# Shaping a minibinder against a carboxypeptidase regulatory-like domain

The target is a carboxypeptidase regulatory-like domain-containing protein from a Planctomycetaceae bacterium.

Target sequence: MANSKTRYCSHTGLALAALAMLFAQGCHKSEVQLGAVQGEVTLDGQPLADATVRFIPTAGGRTAFGRTDTKGHYKMLYSASASGALVGSMRVEITTGDPDAPTPTEKVPAKYNVSSELTAEVGSKSNVLDFPLTSK

Starting binder: EEEEEEEEVEFNEEEMRQMIRDMEEYLDNRPPDENDPEYRVAKYLTEKFLKLLVKALGSGNKKKHFRIRRRDYRRYRRILRKLRQ

Here is the predicted structure of the unmutated complex.
């Protein structure tokens, strides 16, 4: 039986490979723990619209992405099919502007993106994580 | 001449999500390998397309259409062929 979930078992289920027949125990686990994440980003006390938010797990794993709306509110997306971010400690990067643009349009200091000092902790339930940034 | 590579191909949200899922599956089926050009492209395109998706979801647009550079679509197609091997 070849299905999309067998790839997760190739690095964790080796001990059961000889039995192969225990699919429900060794290969069924999609045990990515996600927490829902939302919040608000401000710059100098004003809503920061159209900003990209990256949650990068410090322990490794998939980066989650969010985008702020006109009120500075964002929600994280973990994958094409799942909302949230991995449970655990995050390095957070916040950027504005178009990375493909010929001129710099970044509004946020490097200490919040390329040299980010922002961190967050994502719990297994709902998380409200706000980022009050300053332009200095 | 090179401007022909600047053409864009348009996709709806379902197509965009499927392209991302395909690339996510490609990345998940192998160990990370930053020395493999195909792995680097898949990682790059996955992030690029996810950023476009979150932008569209947050913008309030009723109809979500995604314009992808033709060169990026060709790269995705190459990744898809490798996934199906």
């Amino acid at each position: 039986m070849a299905n999309s979930k067998t790839r997760y078992c190739s690095h964790t289920g080796l001990a059961l490979a000889a039995l192969a027949m225990l699919f429900a125990q060794g290969c069924h686990k999609s045990e990515v723990q996600l927490g829902a994440v939302q919040g608000e980003v401000t710059l100098d006390g004003q809503p920061l619209a159209d900003a990209t938010v990256r949650f990068i797990p410090t322990a490794g794993g998939r980066t989650a992405f969010g985008r702020t709306d006109t009120k500075g509110h964002y929600k994280m997306l973990y994958s094409a099919s799942a909302s949230g971010a991995l449970v655990g400690s995050m390095r957070v990067e916040i950027t504005t502007g178009d990375p493909d643009a010929p001129t710099p349009t970044e509004k946020v200091p490097a200490k919040y993106n390329v040299s980010s000092e922002l961190t967050a902790e994502v719990g297994s339930k709902s998380n409200v994580l706000d980022f009050p940034l300053t332009s200095k | 001449e090179e401007e022909e590579e600047e053409e864009e191909v348009e996709f709806n949200e379902e197509e965009m999500r499927q392209m991302i899922r395909d690339m996510e599956e490609y990345l998940d089926n192998r160990p990370p390998d930053e020395n493999d050009p195909e792995y680097r492209v898949a990682k790059y395109l996955t992030e690029k397309f996810l950023k476009l998706l979150v932008k569209a979801l947050g913008s309030g647009n009723k109809k979500k259409h995604f314009r992808i550079r033709r060169r990026d679509y060709r790269r995705y197609r190459r990744i898809l062929r490798k996934l199906r091997q």

Nothing here is measured in a lab: every structure and every effect comes from a computer prediction.

## The faces of helices 2 and 3

The first trial makes Glu24Leu + Lys51Ile in the binder, and predicted binding is weaker. On helix 2, Leu24 still rests against the target's Arg62 and Ser79, but loses glutamate's salt bridge to Arg62 and hydrogen bond to the Ala80 backbone. On helix 3, Ile51 removes a positive charge near the target's Arg54 and adds contact with Thr52. The lost polar bonds plausibly outweigh that relief.

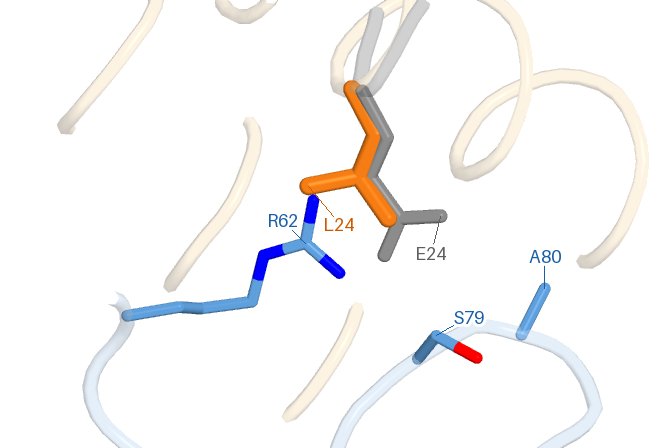
Glu24Leu beside Arg62, Ser79 and Ala80, with the old side chain gray, the new one orange and target residues blue. Only one of the repeated predictions is pictured each time, with dashes for its possible hydrogen bonds; only those that persist from model to model count as bonds in the text.

With Arg21Trp + Glu25Arg + Lys48Pro, predicted affinity falls sharply, and the model cannot place the binder reliably. None of the original residues does more than graze the target. Proline lacks the backbone hydrogen a helix needs, so distortion of helix 3 is one possible cause.

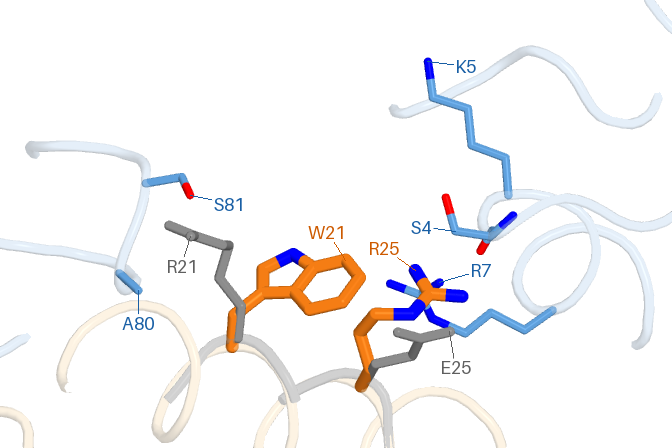
Arg21Trp and Glu25Arg overlaid on the earlier pose, near the target's Arg7, Ala80 and Ser81.

Glu24Asp + Glu47Lys has a strongly negative predicted effect, leaving no dependable binding mode. Aspartate may be too short for Glu24's bonds. Glu47, on helix 3, pairs with the target's Arg54 and lies against Phe65, so lysine would turn attraction into repulsion.

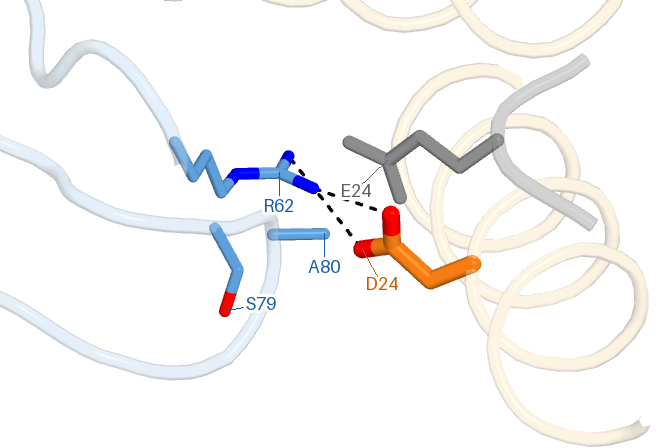
Glu24Asp with the target's Arg62, Ser79 and Ala80.

Next comes Leu50Asn + Val54Trp + Lys55His, and the modelled interface deteriorates badly, its arrangement now uncertain. Originally, Leu50 and Val54 both cover the target's Phe65 and Leu77, while Lys55 lies along Arg67. Polar asparagine probably suits this hydrophobic patch poorly, and tryptophan may not fit.

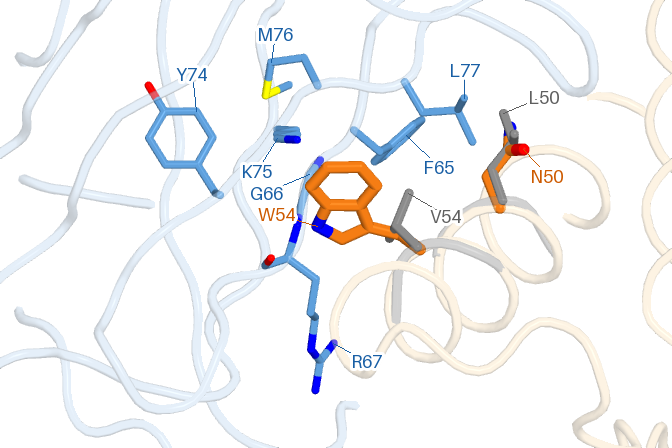
Val54Trp and Leu50Asn overlaid on the earlier pose, near the target's Phe65, Gly66, Arg67 and Leu77.

Arg21Ile + Glu25Asp weakens predicted binding. Ile21 sits against the target's Ala80, which arginine only brushes, and position 25 has no lasting contact either way. The contacts do not explain the decline.

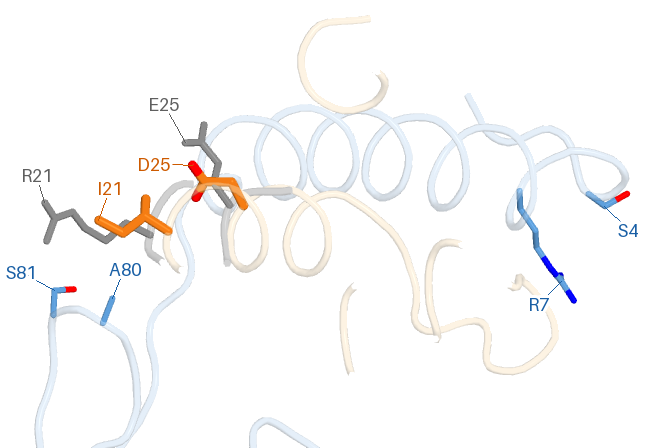
Arg21Ile and Glu25Asp near the target's Arg7, Ala80 and Ser81.

For Arg21Ile + Asp28Glu + Val54Trp, predicted binding is much weaker, with no trustworthy placement. Lengthening Asp28 could disturb its salt bridge to the target's Arg62. Both variants containing Trp54 lose their binding mode, which suggests crowding without isolating it.

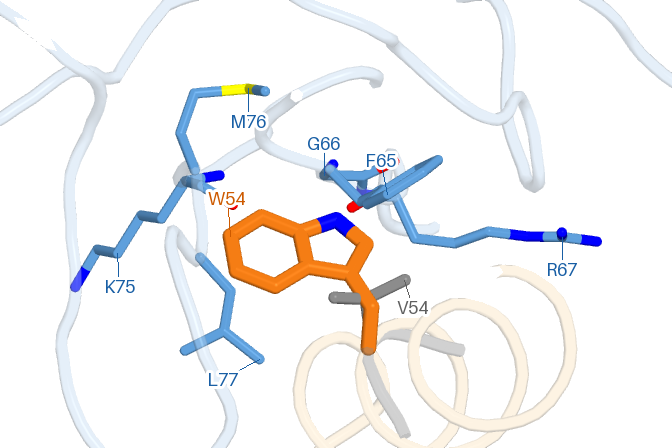
Val54Trp overlaid on the earlier pose, among the target's Phe65, Gly66, Arg67 and Leu77.

## Along helix 3

The seventh trial is Thr46Arg + Leu50Met, and the modelled interface improves. Thr46 has no regular partner, whereas Arg46 lies against the target's Arg62 and hydrogen bonds to the backbones of Thr63 and Tyr78. Met50 keeps leucine's contacts with the target's Phe65, Leu77 and Ser79. The new bonds may outweigh both the neighboring positive charges and the loss of Glu24's salt bridge, though methionine could also contribute. Both mutations are kept.

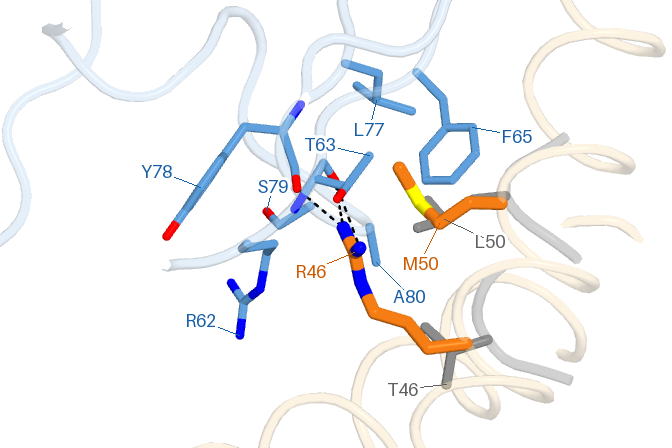
Leu50Met and Thr46Arg with the target's Arg62, Thr63, Phe65, Leu77 and Tyr78.

Predicted affinity rises with Glu5Asp + Val41Ile + Gly58Ala. Only Ala58 gains a contact, setting its methyl group against the target's Arg67. Alanine also favors a helix more than glycine does, making it the likeliest contributor, although it is not tested alone. All three join the best design so far.

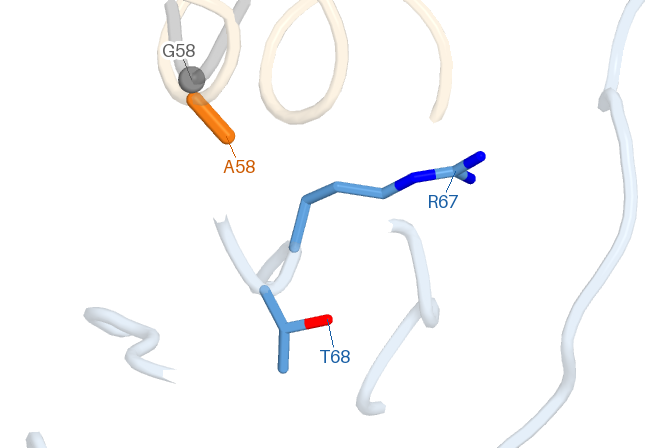
Gly58Ala beside the target's Arg67 and Thr68.

## Position 51 and the periphery

Lys51Arg + Arg75Leu leaves predicted binding about the same. Arg51 keeps lysine's contact with the target's Phe65 and reaches Thr52, while the binder's Lys48 gains a salt bridge to the target's Asp100. Position 75, on helix 4, stays out of contact. Neither mutation is kept.

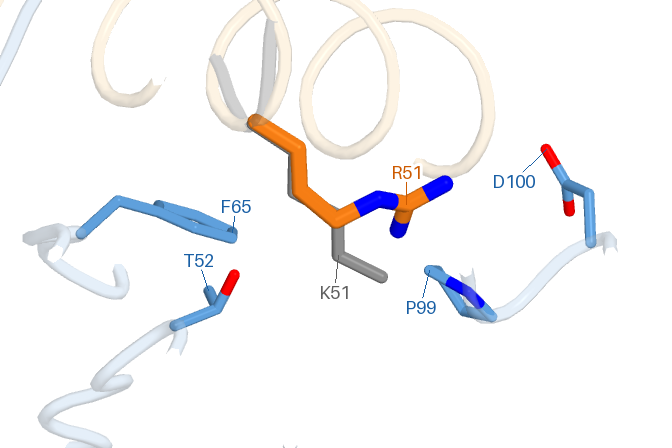
Lys51Arg near the target's Thr52, Phe65 and Asp100, with the old binder overlaid on the new pose.

Met16Val + Arg30Asn + Lys51Arg has a neutral predicted effect. Positions 16 and 30 have no steady partner on the target, and the Arg51 contacts and Lys48 salt bridge recur, apparently adding little.

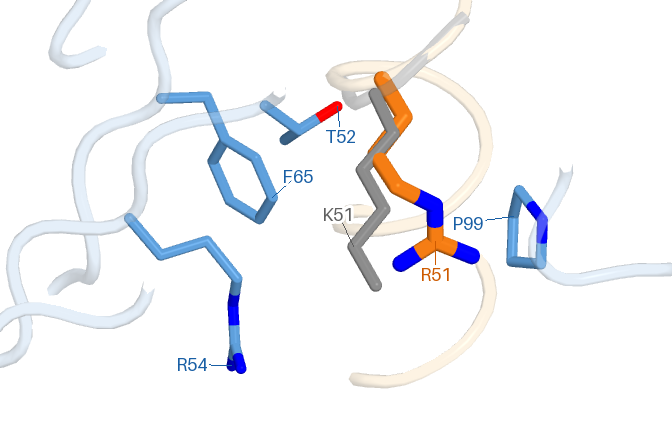
Lys51Arg with the target's Thr52, Arg54, Phe65 and Pro99.

With Lys51Arg + Phe66Tyr + Arg75Leu, predicted affinity holds level. The binder's Tyr66 and Leu75 do not engage the target. The Lys48 bridge appears again, and Arg51 touches the target's Thr52 and Phe65, here remaining close to the like charge of Arg54.

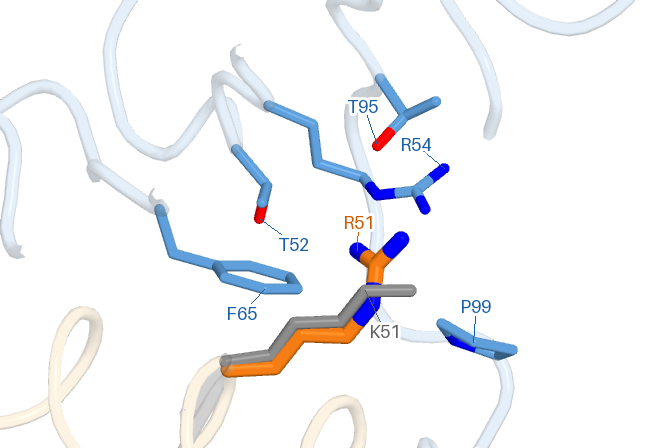
Lys51Arg among the target's Thr52, Arg54, Phe65 and Thr95.

The modelled interface is essentially unchanged by Glu6Met + Asn29Lys. Position 6 makes no contact, and Lys29 gives up only a glancing touch on the target's Cys27, so little seems to be at stake.

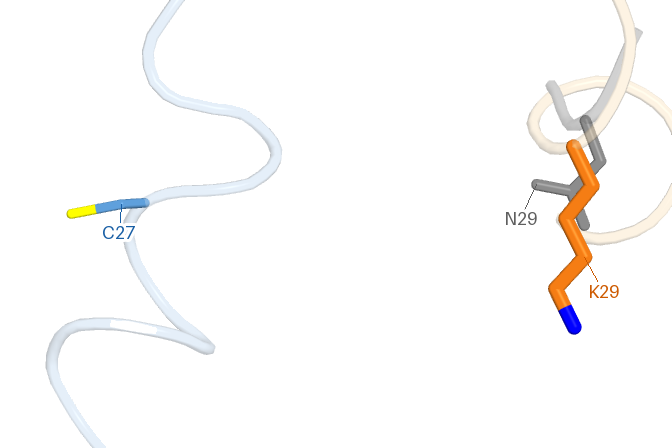
Asn29Lys near the target's Cys27.

Lys51Arg + Arg77Lys makes no real difference to predicted binding. The binder's position 77 is off the interface. Arg51 now touches the target's Pro99 as well as Thr52 and Phe65, and Lys48 again pairs with Asp100. Extra contacts along this edge seem to be worth little.

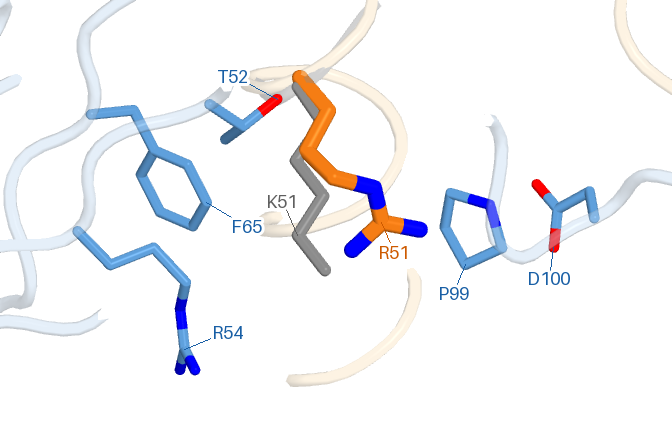
Lys51Arg with the target's Thr52, Phe65, Pro99 and Asp100.

Under Phe49Leu + Asn61Asp + Arg75Leu, predicted affinity stays put, consistent with none of these positions holding a contact with the target. The best design so far remains that of the eighth trial.

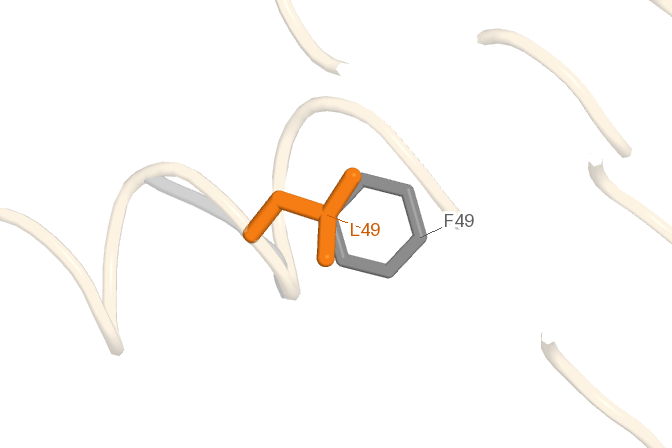
Phe49Leu, with no target residue close enough to draw.

## Around the target's Arg62 and Phe65

Arg17Glu + Arg46Lys + Leu53Ile makes predicted binding far weaker. Glu17 loses arginine's hydrogen bond to the target's Ala80 backbone, and Ile53 nearly lets go of Leu77. Lys46 stays near the positive Arg62 but loses the snug contact and both backbone bonds, suggesting that charge alone cannot replace arginine's branched, hydrogen-bonding tip. Salt bridges gained by the binder's Glu24 and Lys48 do not compensate.

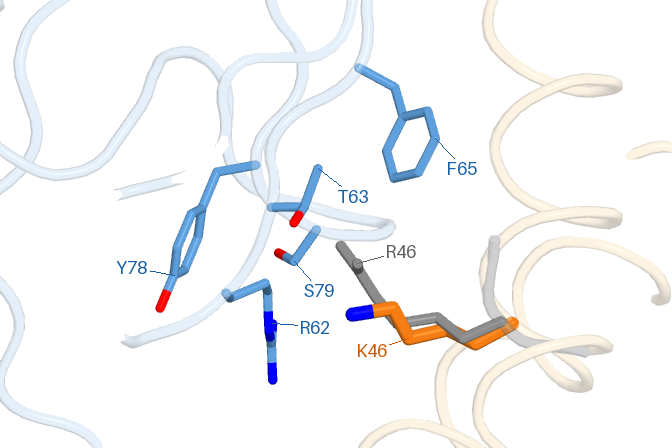
Arg46Lys with the target's Arg62, Thr63 and Tyr78.

The predicted effect of Glu24Arg + Glu47Ile is severely negative, and the model finds no convincing complex. Arg24 would bring another positive charge toward the target's Arg62, and Ile47 cannot form a salt bridge with Arg54. Either could be responsible.

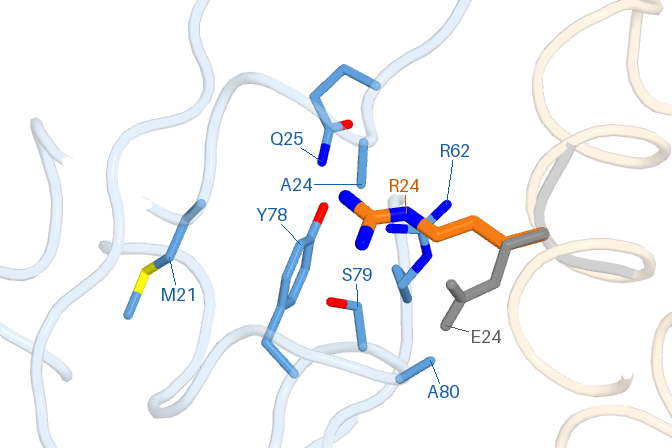
Glu24Arg overlaid on the earlier pose, near the target's Arg62, Tyr78, Ser79 and Ala80.

With Glu47Ser + Met50Phe + Lys55Arg, predicted affinity falls steeply. Ser47 loses the bridge to the target's Arg54 and most contact with Phe65. Phe50 adds contact with the target's Tyr78, but the binder's Leu53 comes off Leu77, perhaps displaced by the ring. Arg55 meets the target's Arg67 much as lysine does. Every variant lacking Glu47 fares much worse, pointing to that residue, though it never changes alone.

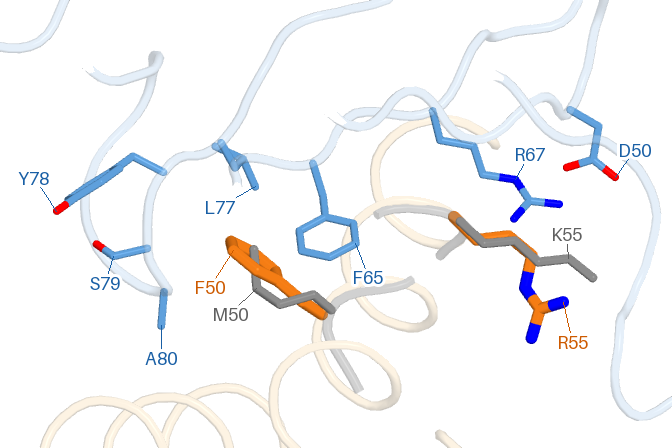
Met50Phe and Lys55Arg with the target's Phe65, Arg67, Leu77 and Tyr78.

Glu24Met + Asn29Trp causes the modelled interface to deteriorate. Met24, like leucine earlier, touches the target's Arg62 and Ser79 without bonding to Ala80, and Trp29 finds no partner. The binder shifts, and its Arg46 loses its packing against the target's Arg62 and its bond to Tyr78. These losses probably outweigh new contacts from the binder's Arg17 and Lys48.

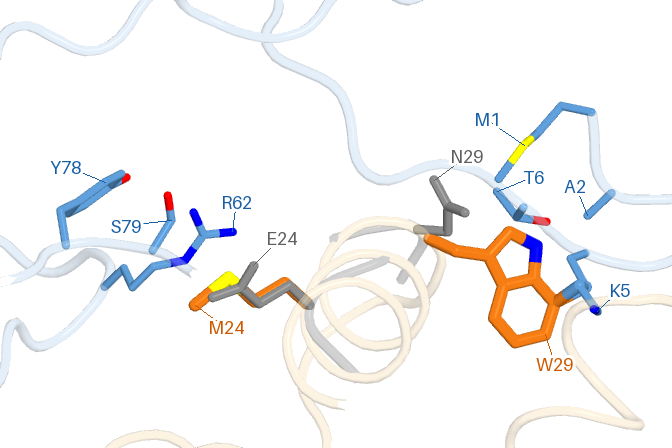
Glu24Met and Asn29Trp near the target's Lys5, Arg62 and Ser79, with the old binder overlaid on the new pose.

## The whole interface

The best design overall comes from the eighth trial and carries Glu5Asp + Val41Ile + Thr46Arg + Leu50Met + Gly58Ala. Its predicted binding is far stronger than the starting binder's, and its interface is modelled with confidence.

Final binder: EEEEDEEEVEFNEEEMRQMIRDMEEYLDNRPPDENDPEYRIAKYLREKFMKLLVKALASGNKKKHFRIRRRDYRRYRRILRKLRQ

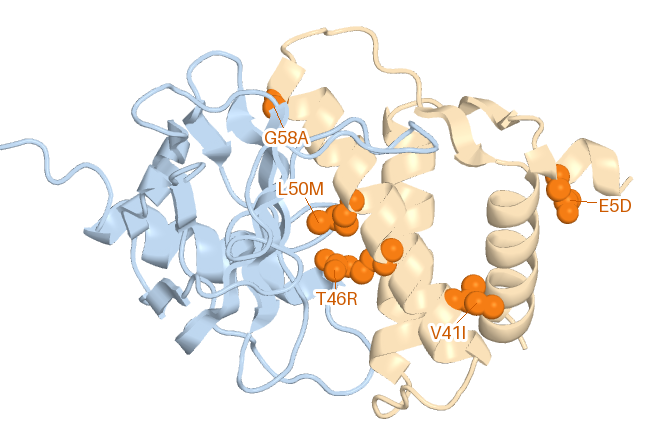
The final complex, with the target pale blue, the binder pale orange and the side chains that differ from the start as orange spheres.

The predictions favor a hydrophobic center of moderate bulk: the binder's Met50, Leu53 and Val54 over the target's Phe65 and Leu77. Ile20 covers the target's Ala80, and a small Ala58 meets Arg67. Lys51 and Lys55 line the edge, with arginine an even trade at 51.

Around that center, they favor specific polar partners. The binder's Glu47 and Asp28 pair with the target's Arg54 and Arg62, respectively. Three side chains bond to the target's backbone: Arg46 to Thr63 and Tyr78, and Arg17 and Glu24 to Ala80.

Since mutations always come in groups, the cautions are inferences. The predictions argue against replacing Glu24 or Glu47, giving up the arginines at 17 and 46, putting tryptophan at 54 or a polar or aromatic residue at 50, and placing proline in helix 3.